How does a nanobody grip a surface where oily and charged side chains sit side by side? On this LysR family transcriptional regulator from Clostridia, helices and loops mix leucines and aromatic rings with glutamates and arginines. A binder has to cover the greasy parts without stranding a charge away from water.

The target sequence: MQVRFKLWLEEGGEQVFGEGIYELLLAVERLGSINQAARFLHMSYRQAWGHIQKTERRLGVKLLVRQVGGPAGGGARLTPEAEDMLRRYHSFCLDVGKSLNDLYARHFIHPADG

The starting nanobody: EVQLVESGGGLVQAGGSLRLSCAASGRTFSDYYMGWFRQAPGKERTFVARINHYGGSTYYADSVKGRFTISRDNAKNTVYLQMNSLKPEDTAIYYCAAGLIPSDGGDYDYWGQGTQVTVSS

Backbone model:
């Protein structure tokens, strides 16, 4: 039996950052293109771009720098703010996962009073 | 750079079970999505399962859902594939893969050498 979880950050009752936008931004960083990232993650360009724009509005920061290359989803790279959010979310999820595994072991494998 | 070494393959009768392991070398194992793929003789390599870098989410090919379980242990730099209720059509070379972004299509950065699984009827 294994513990699984999903985790997202909210502000004012709205989701501002979670696994979906995290994976999308990683794909943009790796592939250098919103269009390629969208195809890689099996979503439309409109869905990917809309998600990024929504996240930018909710966070109040820019997440992408468009590079010269044209309107067809040319070059794109992450802003320092986006890189910082990815790093923080990554570390946070790792810490949560480790903590959840320890709690699961305490309650389901070694069910002593503590 | 990451090196991946699979183990645990072998011959098993239909209905049996095997557990595959993939040992990874490298300091940044927790940065990688891990996946399992398989290739039957004369066929293209196909997706089996993947797990995100912290073990929160897993995804499976429809053909293995309910029978196979992917897991990872970041402290041991190891990913596992528990295979239950094995069928002859599961016979293949099983490959471990690591990538910085998730993929069902085999676009992973690092691959192991593969381990043979043979399921006899």
């Amino acid at each position: 039996m294994q513990v699984r979880f999903k985790l997202w950050l909210e502000e004012g009752g709205e989701q501002v950052f979670g696994e979906g936008i995290y994976e999308l931004l990683l794909a943009v960083e790796r592939l250098g293109s919103i269009n390629q990232a969208a195809r890689f993650l099996h979503m439309s360009y409109r869905q990917a771009w809309g998600h990024i724009q929504k996240t930018e509005r909710r966070l109040g920061v820019k997440l992408l720098v468009r590079q010269v290359g044209g309107p067809a989803g040319g070059g794109a790279r992450l802003t320092p703010e986006a890189e910082d959010m990815l790093r923080r979310y990554h570390s946070f999820c790792l810490d949560v996962g480790k903590s959840l595994n320890d709690l699961y072991a305490r309650h389901f494998i070694h069910p002593a009073d503590g | 750079e990451v090196q991946l070494v699979e183990s645990g393959g072998g011959l098993v009768q239909a209905g049996g079970s095997l557990r595959l392991s993939c040992a990874a070398s490298g300091r940044t194992f927790s940065d990688y999505y891990m996946g399992w793929f398989r290739q039957a003789p004369g066929k293209e390599r196909t997706f089996v399962a993947r797990i995100n870098h912290y073990g929160g989410s897993t995804y499976y090919a429809d053909s293995v859902k309910g029978r196979f379980t992917i897991s990872r242990d970041n402290a041991k730099n190891t990913v596992y594939l528990q295979m239950n209720s094995l069928k002859p059509e599961d016979t293949a070379i099983y490959y471990c893969a690591a990538g910085l972004i998730p993929s069902d299509g085999g676009d992973y950065d690092y691959w192991g050498q593969g381990t043979q699984v043979t399921v006899s009827s």

Residues are numbered sequentially along each chain, not by an antibody scheme. All structures and outcomes here are computed, not measured, and real binding may differ. Each mutant is built on the current lead, the best design so far, and every edit is to the binder.

## Y33->D and D109->Q

Do Y33->D and D109->Q give tighter, looser or the same binding? Much looser, the prediction says, with no reliable pose. Y33 in CDR1 lies against the target's E23 and hydrogen-bonds to it, while D109 in CDR3 forms a salt bridge with the target's R30. Setting acid beside acid and removing an ion pair could both hurt.

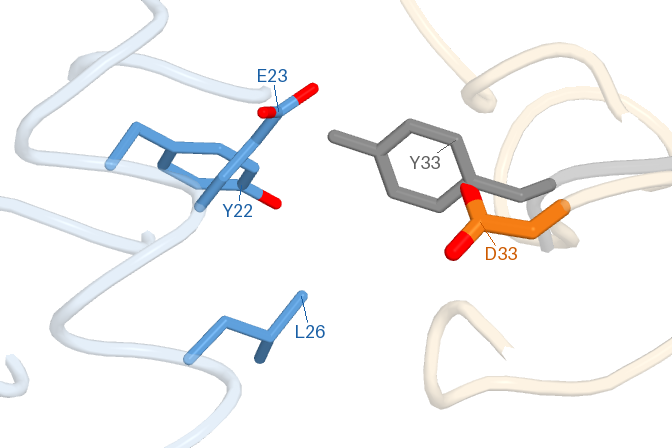
Y33->D near the target's Y22, E23 and L26, with the old side chain gray, the new one orange and target residues blue. Only one of the repeated predictions is pictured each time, with dashes for its possible hydrogen bonds; the description keeps to bonds found in a majority of the models.

## D31->I and S103->G

Do D31->I and S103->G make the complex less stable? Yes, it is predicted to be less stable, and its pose is uncertain. Isoleucine cannot make D31's hydrogen bond to the target's H90, and glycine removes the side chain that S103 rests on the target's F40. Either loss may be responsible.

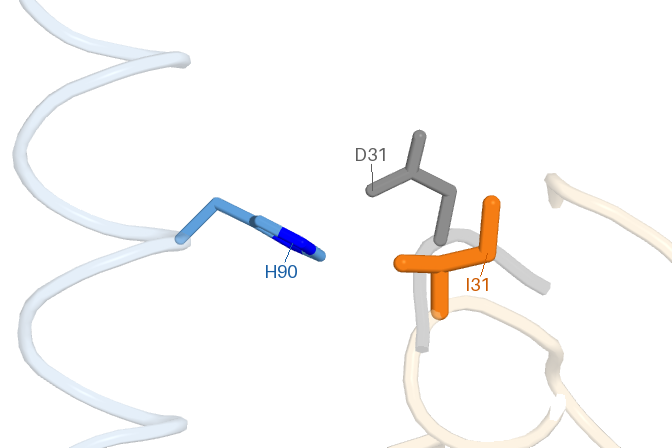
D31->I beside the target's H90.

## Y54->R and S57->A

Are Y54->R and S57->A likely to improve, impair or maintain binding? They are expected to impair it severely, leaving no dependable pose. In CDR2, Y54 nestles against the target's F5, C93 and L94, and S57 hydrogen-bonds to its E19. This mutant brings charge to an oily patch and removes a hydroxyl at once.

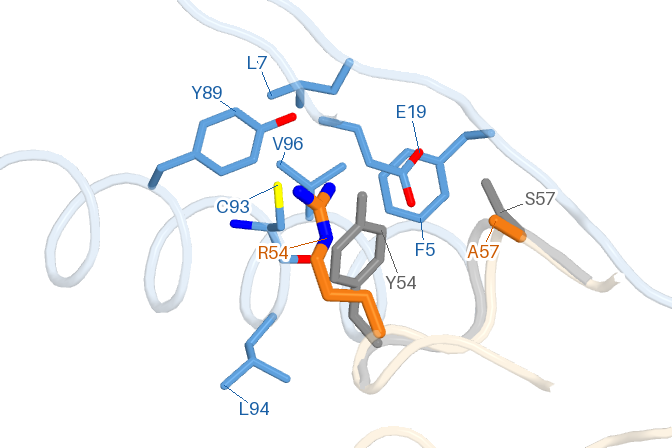
Y54->R and S57->A, laid onto the lead's pose, near the target's F5, E19, C93 and L94.

## I101->L

Which binds more tightly, the I101->L mutant or the current lead? The mutant, by prediction, so it becomes the lead. Leucine keeps this CDR3 position's contacts with the target's L26, A27, R30 and F40 and adds L31, while the binder's L100 settles against R30. Branching farther from the backbone probably suits this largely hydrophobic spot.

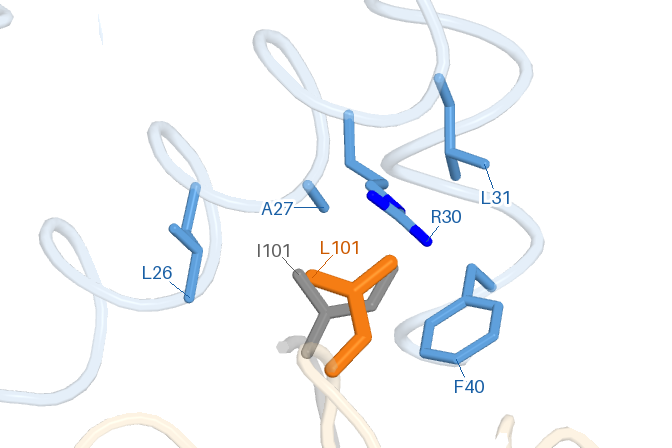
I101->L among the target's L26, A27, R30, L31 and F40.

## S57->T and L101->W

What is the verdict on S57->T with L101->W? Far looser predicted binding, with no trustworthy pose. Tryptophan may be too bulky for leucine's place between the target's L26 and F40, though threonine's extra methyl could also disturb the hydrogen bond to the target's E19.

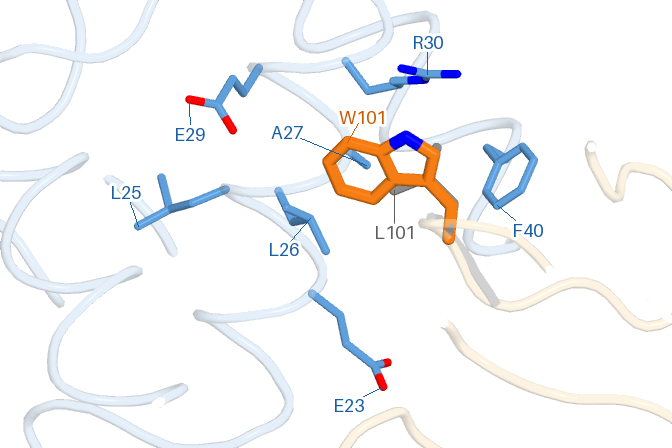
L101->W, laid onto the lead's pose, near the target's L26, A27, R30 and F40.

## Y54->K

Does Y54->K destabilize the association? Yes, greatly in the model, which cannot settle on a pose. Lysine replaces a broad ring with a flexible, charged chain, probably a poor partner for the target's nonpolar F5, C93 and L94.

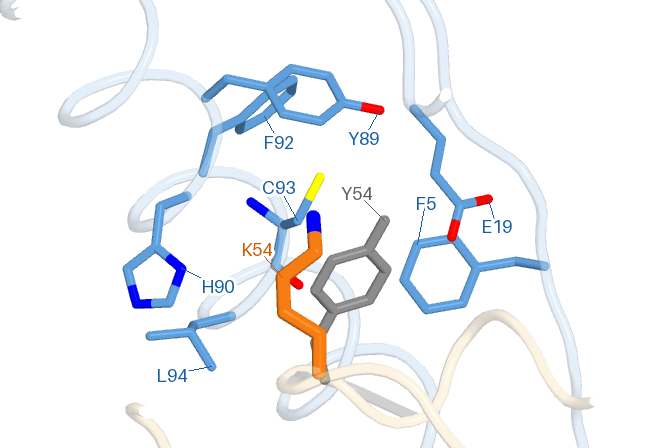
Y54->K, laid onto the lead's pose, near the target's F5, C93 and L94.

## S30->D

Should S30->D improve, impair or maintain binding? It is expected to maintain it, and the lead is unchanged. Aspartate touches the target's L94 just as serine does, suggesting that this CDR1 position has room for a small charged group.

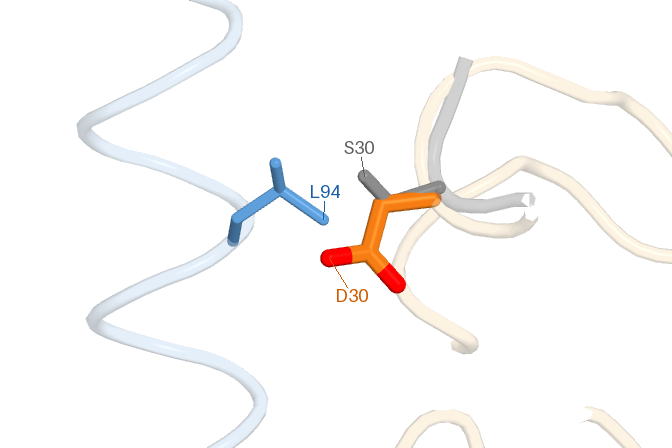
S30->D beside the target's L94.

## H53->F and D107->N

Which holds on more tightly, the mutant with H53->F and D107->N or the current lead? The mutant is predicted to, and both edits carry forward. In the lead, H53 touches the target's Y22 and H90, and the more hydrophobic phenylalanine also reaches C93 and L94. N107 stays on the target's F40 without aspartate's charge. Either may help, despite the loss of a backbone hydrogen bond from the binder's G56 to the target's F5.

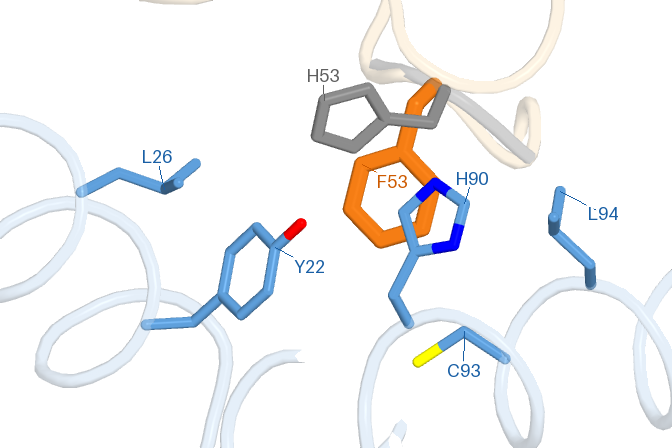
H53->F among the target's Y22, L26, H90, C93 and L94.

## D31->P

Tighter, looser or the same with D31->P? Looser, as modelled. Proline only grazes the target's H90, which loses its hydrogen bonds to both D31 and the backbone of the binder's S30. G56 regains its backbone bond to the target, apparently too little to compensate.

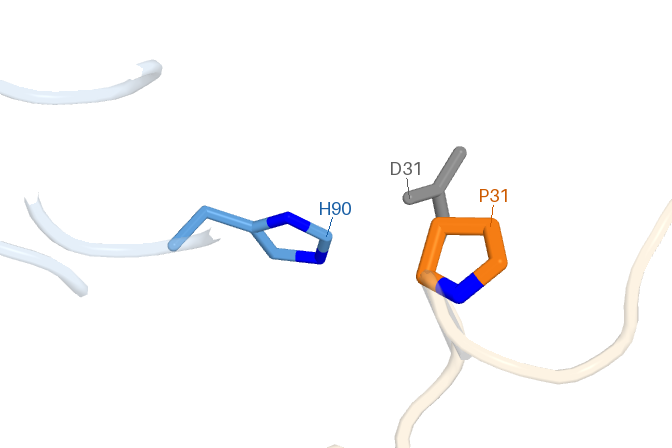
D31->P beside the target's H90.

## I51->V and G55->N

Do I51->V and G55->N weaken the association? Yes, the predicted loss is large and no clear pose emerges. I51 only brushes the target's R4, whereas G55 hydrogen-bonds to R4 through its backbone. That stretch of CDR2 may need glycine's flexibility, but the two edits are not tested apart.

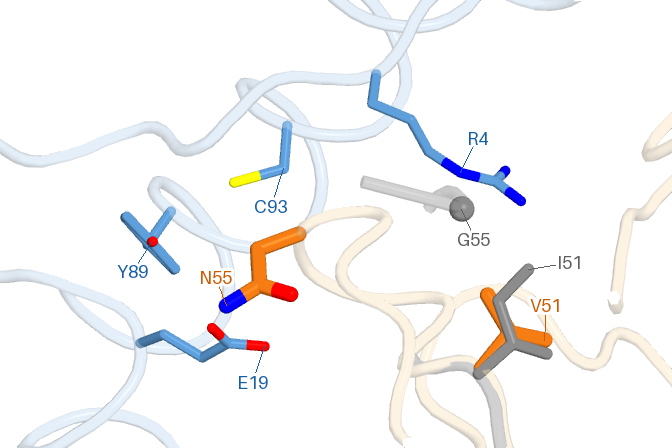
I51->V and G55->N, laid onto the lead's pose, near the target's R4, E19, Y89 and C93.

## Y33->M and Y59->K

Will Y33->M and Y59->K improve, impair or maintain binding? They are predicted to impair it. Methionine gives up tyrosine's hydrogen bond and most of its packing with the target's E23. Y59 only skims the target's E19, and lysine finds no lasting partner despite its opposite charge.

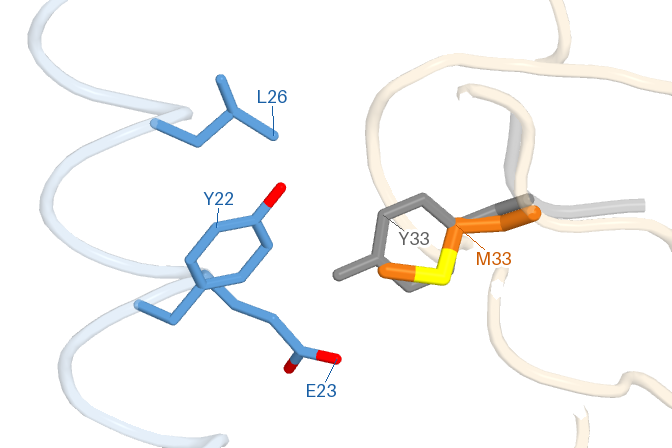
Y33->M near the target's Y22, E23 and L26.

## G56->K and L100->F

Between the mutant with G56->K and L100->F and the current lead, which binds more tightly? The lead, by a wide computed margin. Yet where glycine hardly touches the target, K56 lies along its V3, R4 and F5 and hydrogen-bonds to F5's backbone and the target's N101. F100 stays on the target's R30. The binder's Y33 loses its bond to E23, but the contacts do not explain so large a drop.

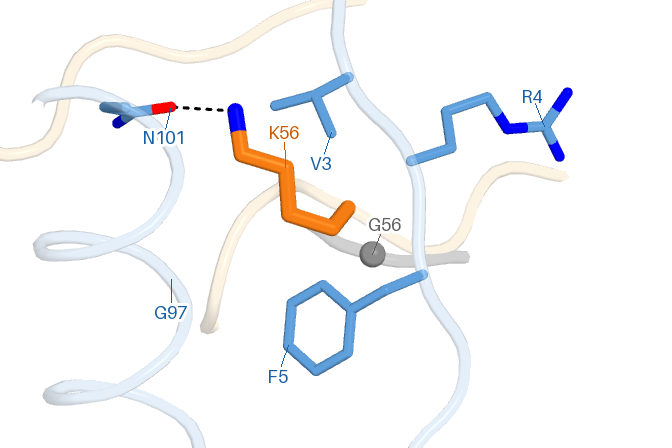
G56->K near the target's V3, R4, F5, G97 and N101.

## Y54->R

What is the call on Y54->R alone? Much looser predicted binding, without a credible pose. Arginine fares like lysine, so this edit could by itself account for the earlier result with S57->A. The target's F5, C93 and L94 seem to prefer an uncharged ring.

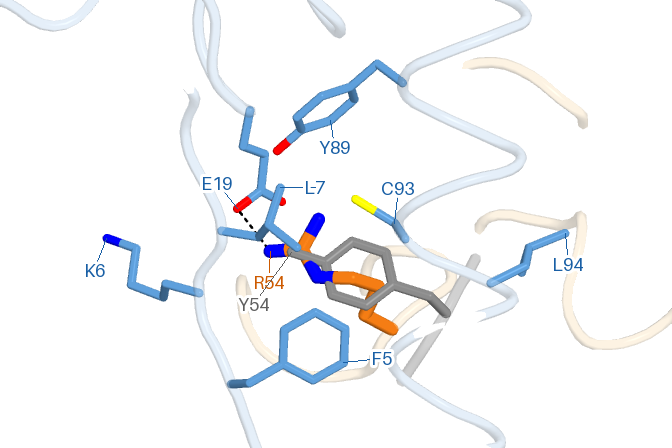
Y54->R near the target's F5, L7, C93 and L94.

## D31->N and S57->I

Do D31->N and S57->I leave the complex less stable? No, predicted stability is about the same, and neither edit is kept. Asparagine preserves the hydrogen bond to the target's H90, so charge looks optional there. Isoleucine trades serine's bond to the target's E19 for packing on K6 and E19. The binder's Y54 and Y33 now bond to E19, perhaps compensating, with Y33 giving up its bond to E23.

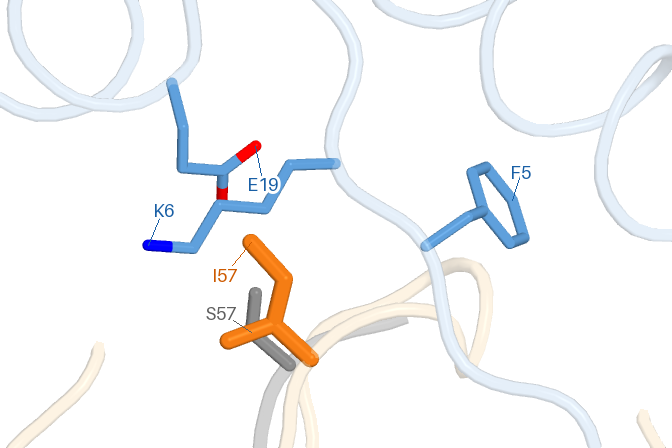
S57->I near the target's F5, K6 and E19.

## G56->R and L101->S

Would G56->R and L101->S improve, impair or maintain binding? They are expected to impair it badly, and the pose is unresolved. Serine is too small and polar to replace leucine's packing on the target's L26, A27, R30 and F40. Arginine also brings bulk and positive charge near the target's R4, so the blame may be shared.

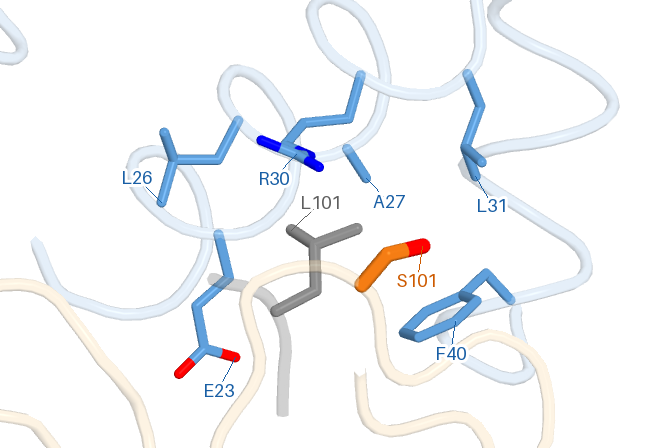
L101->S, laid onto the lead's pose, near the target's L26, A27, R30 and F40.

## S57->F and N107->Y

Which is the tighter binder, the mutant with S57->F and N107->Y or the current lead? The prediction favors the mutant, which takes over as lead. F57 gives up serine's hydrogen bond to lie against the target's K6 and E19, while Y107 offers the target's F40 an aromatic partner. The binder's Y33 switches its bond from E23 to E19, and Y54 gains one to the target's L7 backbone while leaving L94. The binder's I70 loses its bond to R4. Broader packing plausibly helps, though neither ring can take sole credit.

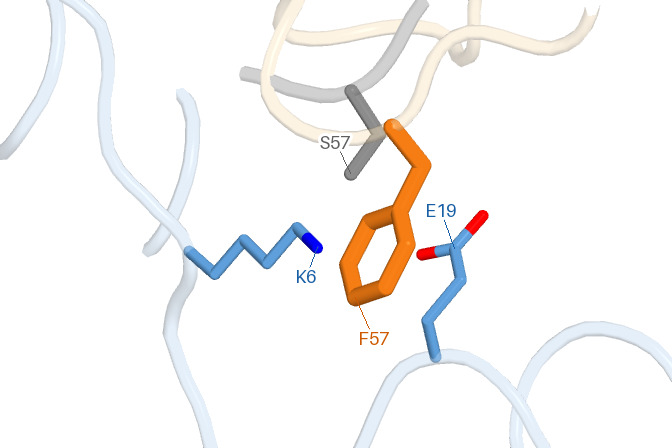
S57->F beside the target's K6 and E19.

## N52->Y and F53->S

Do N52->Y and F53->S tighten binding, loosen it or leave it the same? They loosen it sharply in the model, and no convincing pose remains. Tyrosine may crowd the spot where N52 hydrogen-bonds to the target's E19, while serine removes the ring covering the target's Y22, H90, C93 and L94.

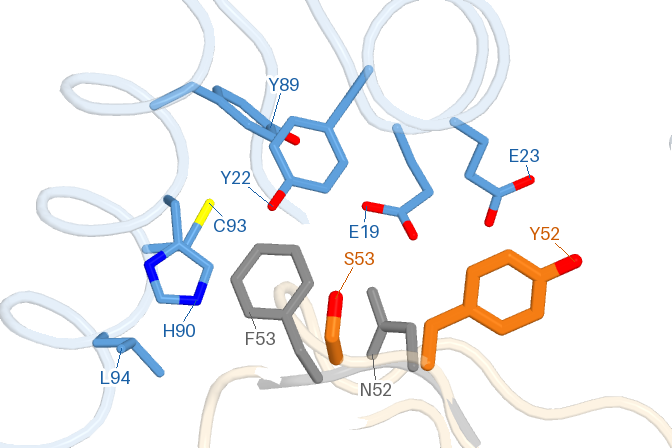
N52->Y and F53->S, laid onto the lead's pose, near the target's E19, Y22, H90, C93 and L94.

## F53->S

Does F53->S on its own make the association less stable? Yes, much less, by prediction. Serine leaves the target's Y22 and C93 and scarcely reaches H90 and L94, and neighboring hydrogen bonds rearrange. Losing the ring appears sufficient to explain the previous mutant, leaving the effect of N52->Y unknown.

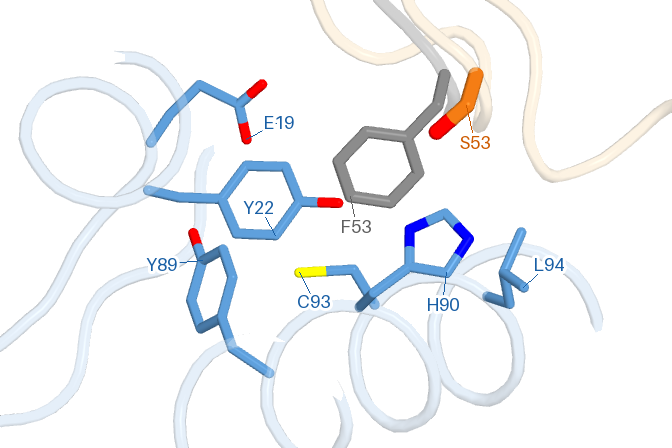
F53->S near the target's Y22, H90, C93 and L94.

## What this target wants

The best design carries H53->F, S57->F, I101->L and D107->Y, the last by way of asparagine. It is predicted to bind far better than the start, with a confidently modelled interface.

Its sequence: EVQLVESGGGLVQAGGSLRLSCAASGRTFSDYYMGWFRQAPGKERTFVARINFYGGFTYYADSVKGRFTISRDNAKNTVYLQMNSLKPEDTAIYYCAAGLLPSDGGYYDYWGQGTQVTVSS

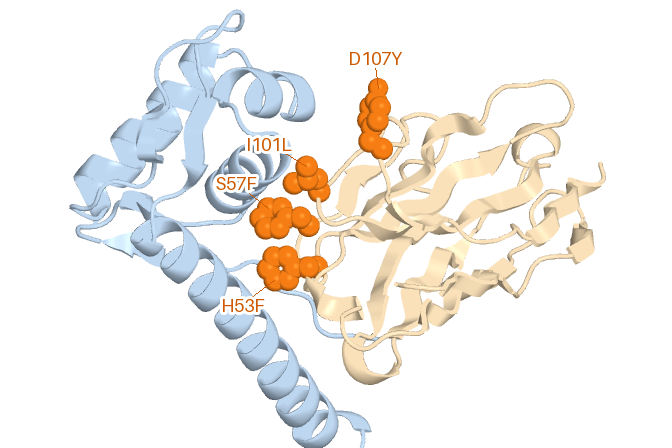
The final complex, with the target pale blue, the binder pale orange and side chains that differ from the start as orange spheres.

The predictions favor two hydrophobic anchors. In CDR2, aromatic rings at 53 and 54 cover the target's F5, Y22, H90, C93 and L94. In CDR3, leucine at 101 fits against the target's L26, A27, R30 and F40. Rings at 57 and 107, favored as a pair, extend the packing over the target's K6, E19 and F40.

Around these anchors, the favored design keeps polar partners: a hydrogen-bonding side chain at 31 for the target's H90, Y33 and N52 for its E19, and D109 for its R30. The last three are changed only alongside other edits, so their individual worth is uncertain.

The predictions argue most clearly against positive charge at 54, serine at 53 and proline at 31. Paired edits also suggest caution with a much larger or smaller residue at 101, and with replacing the glycines at 55 and 56.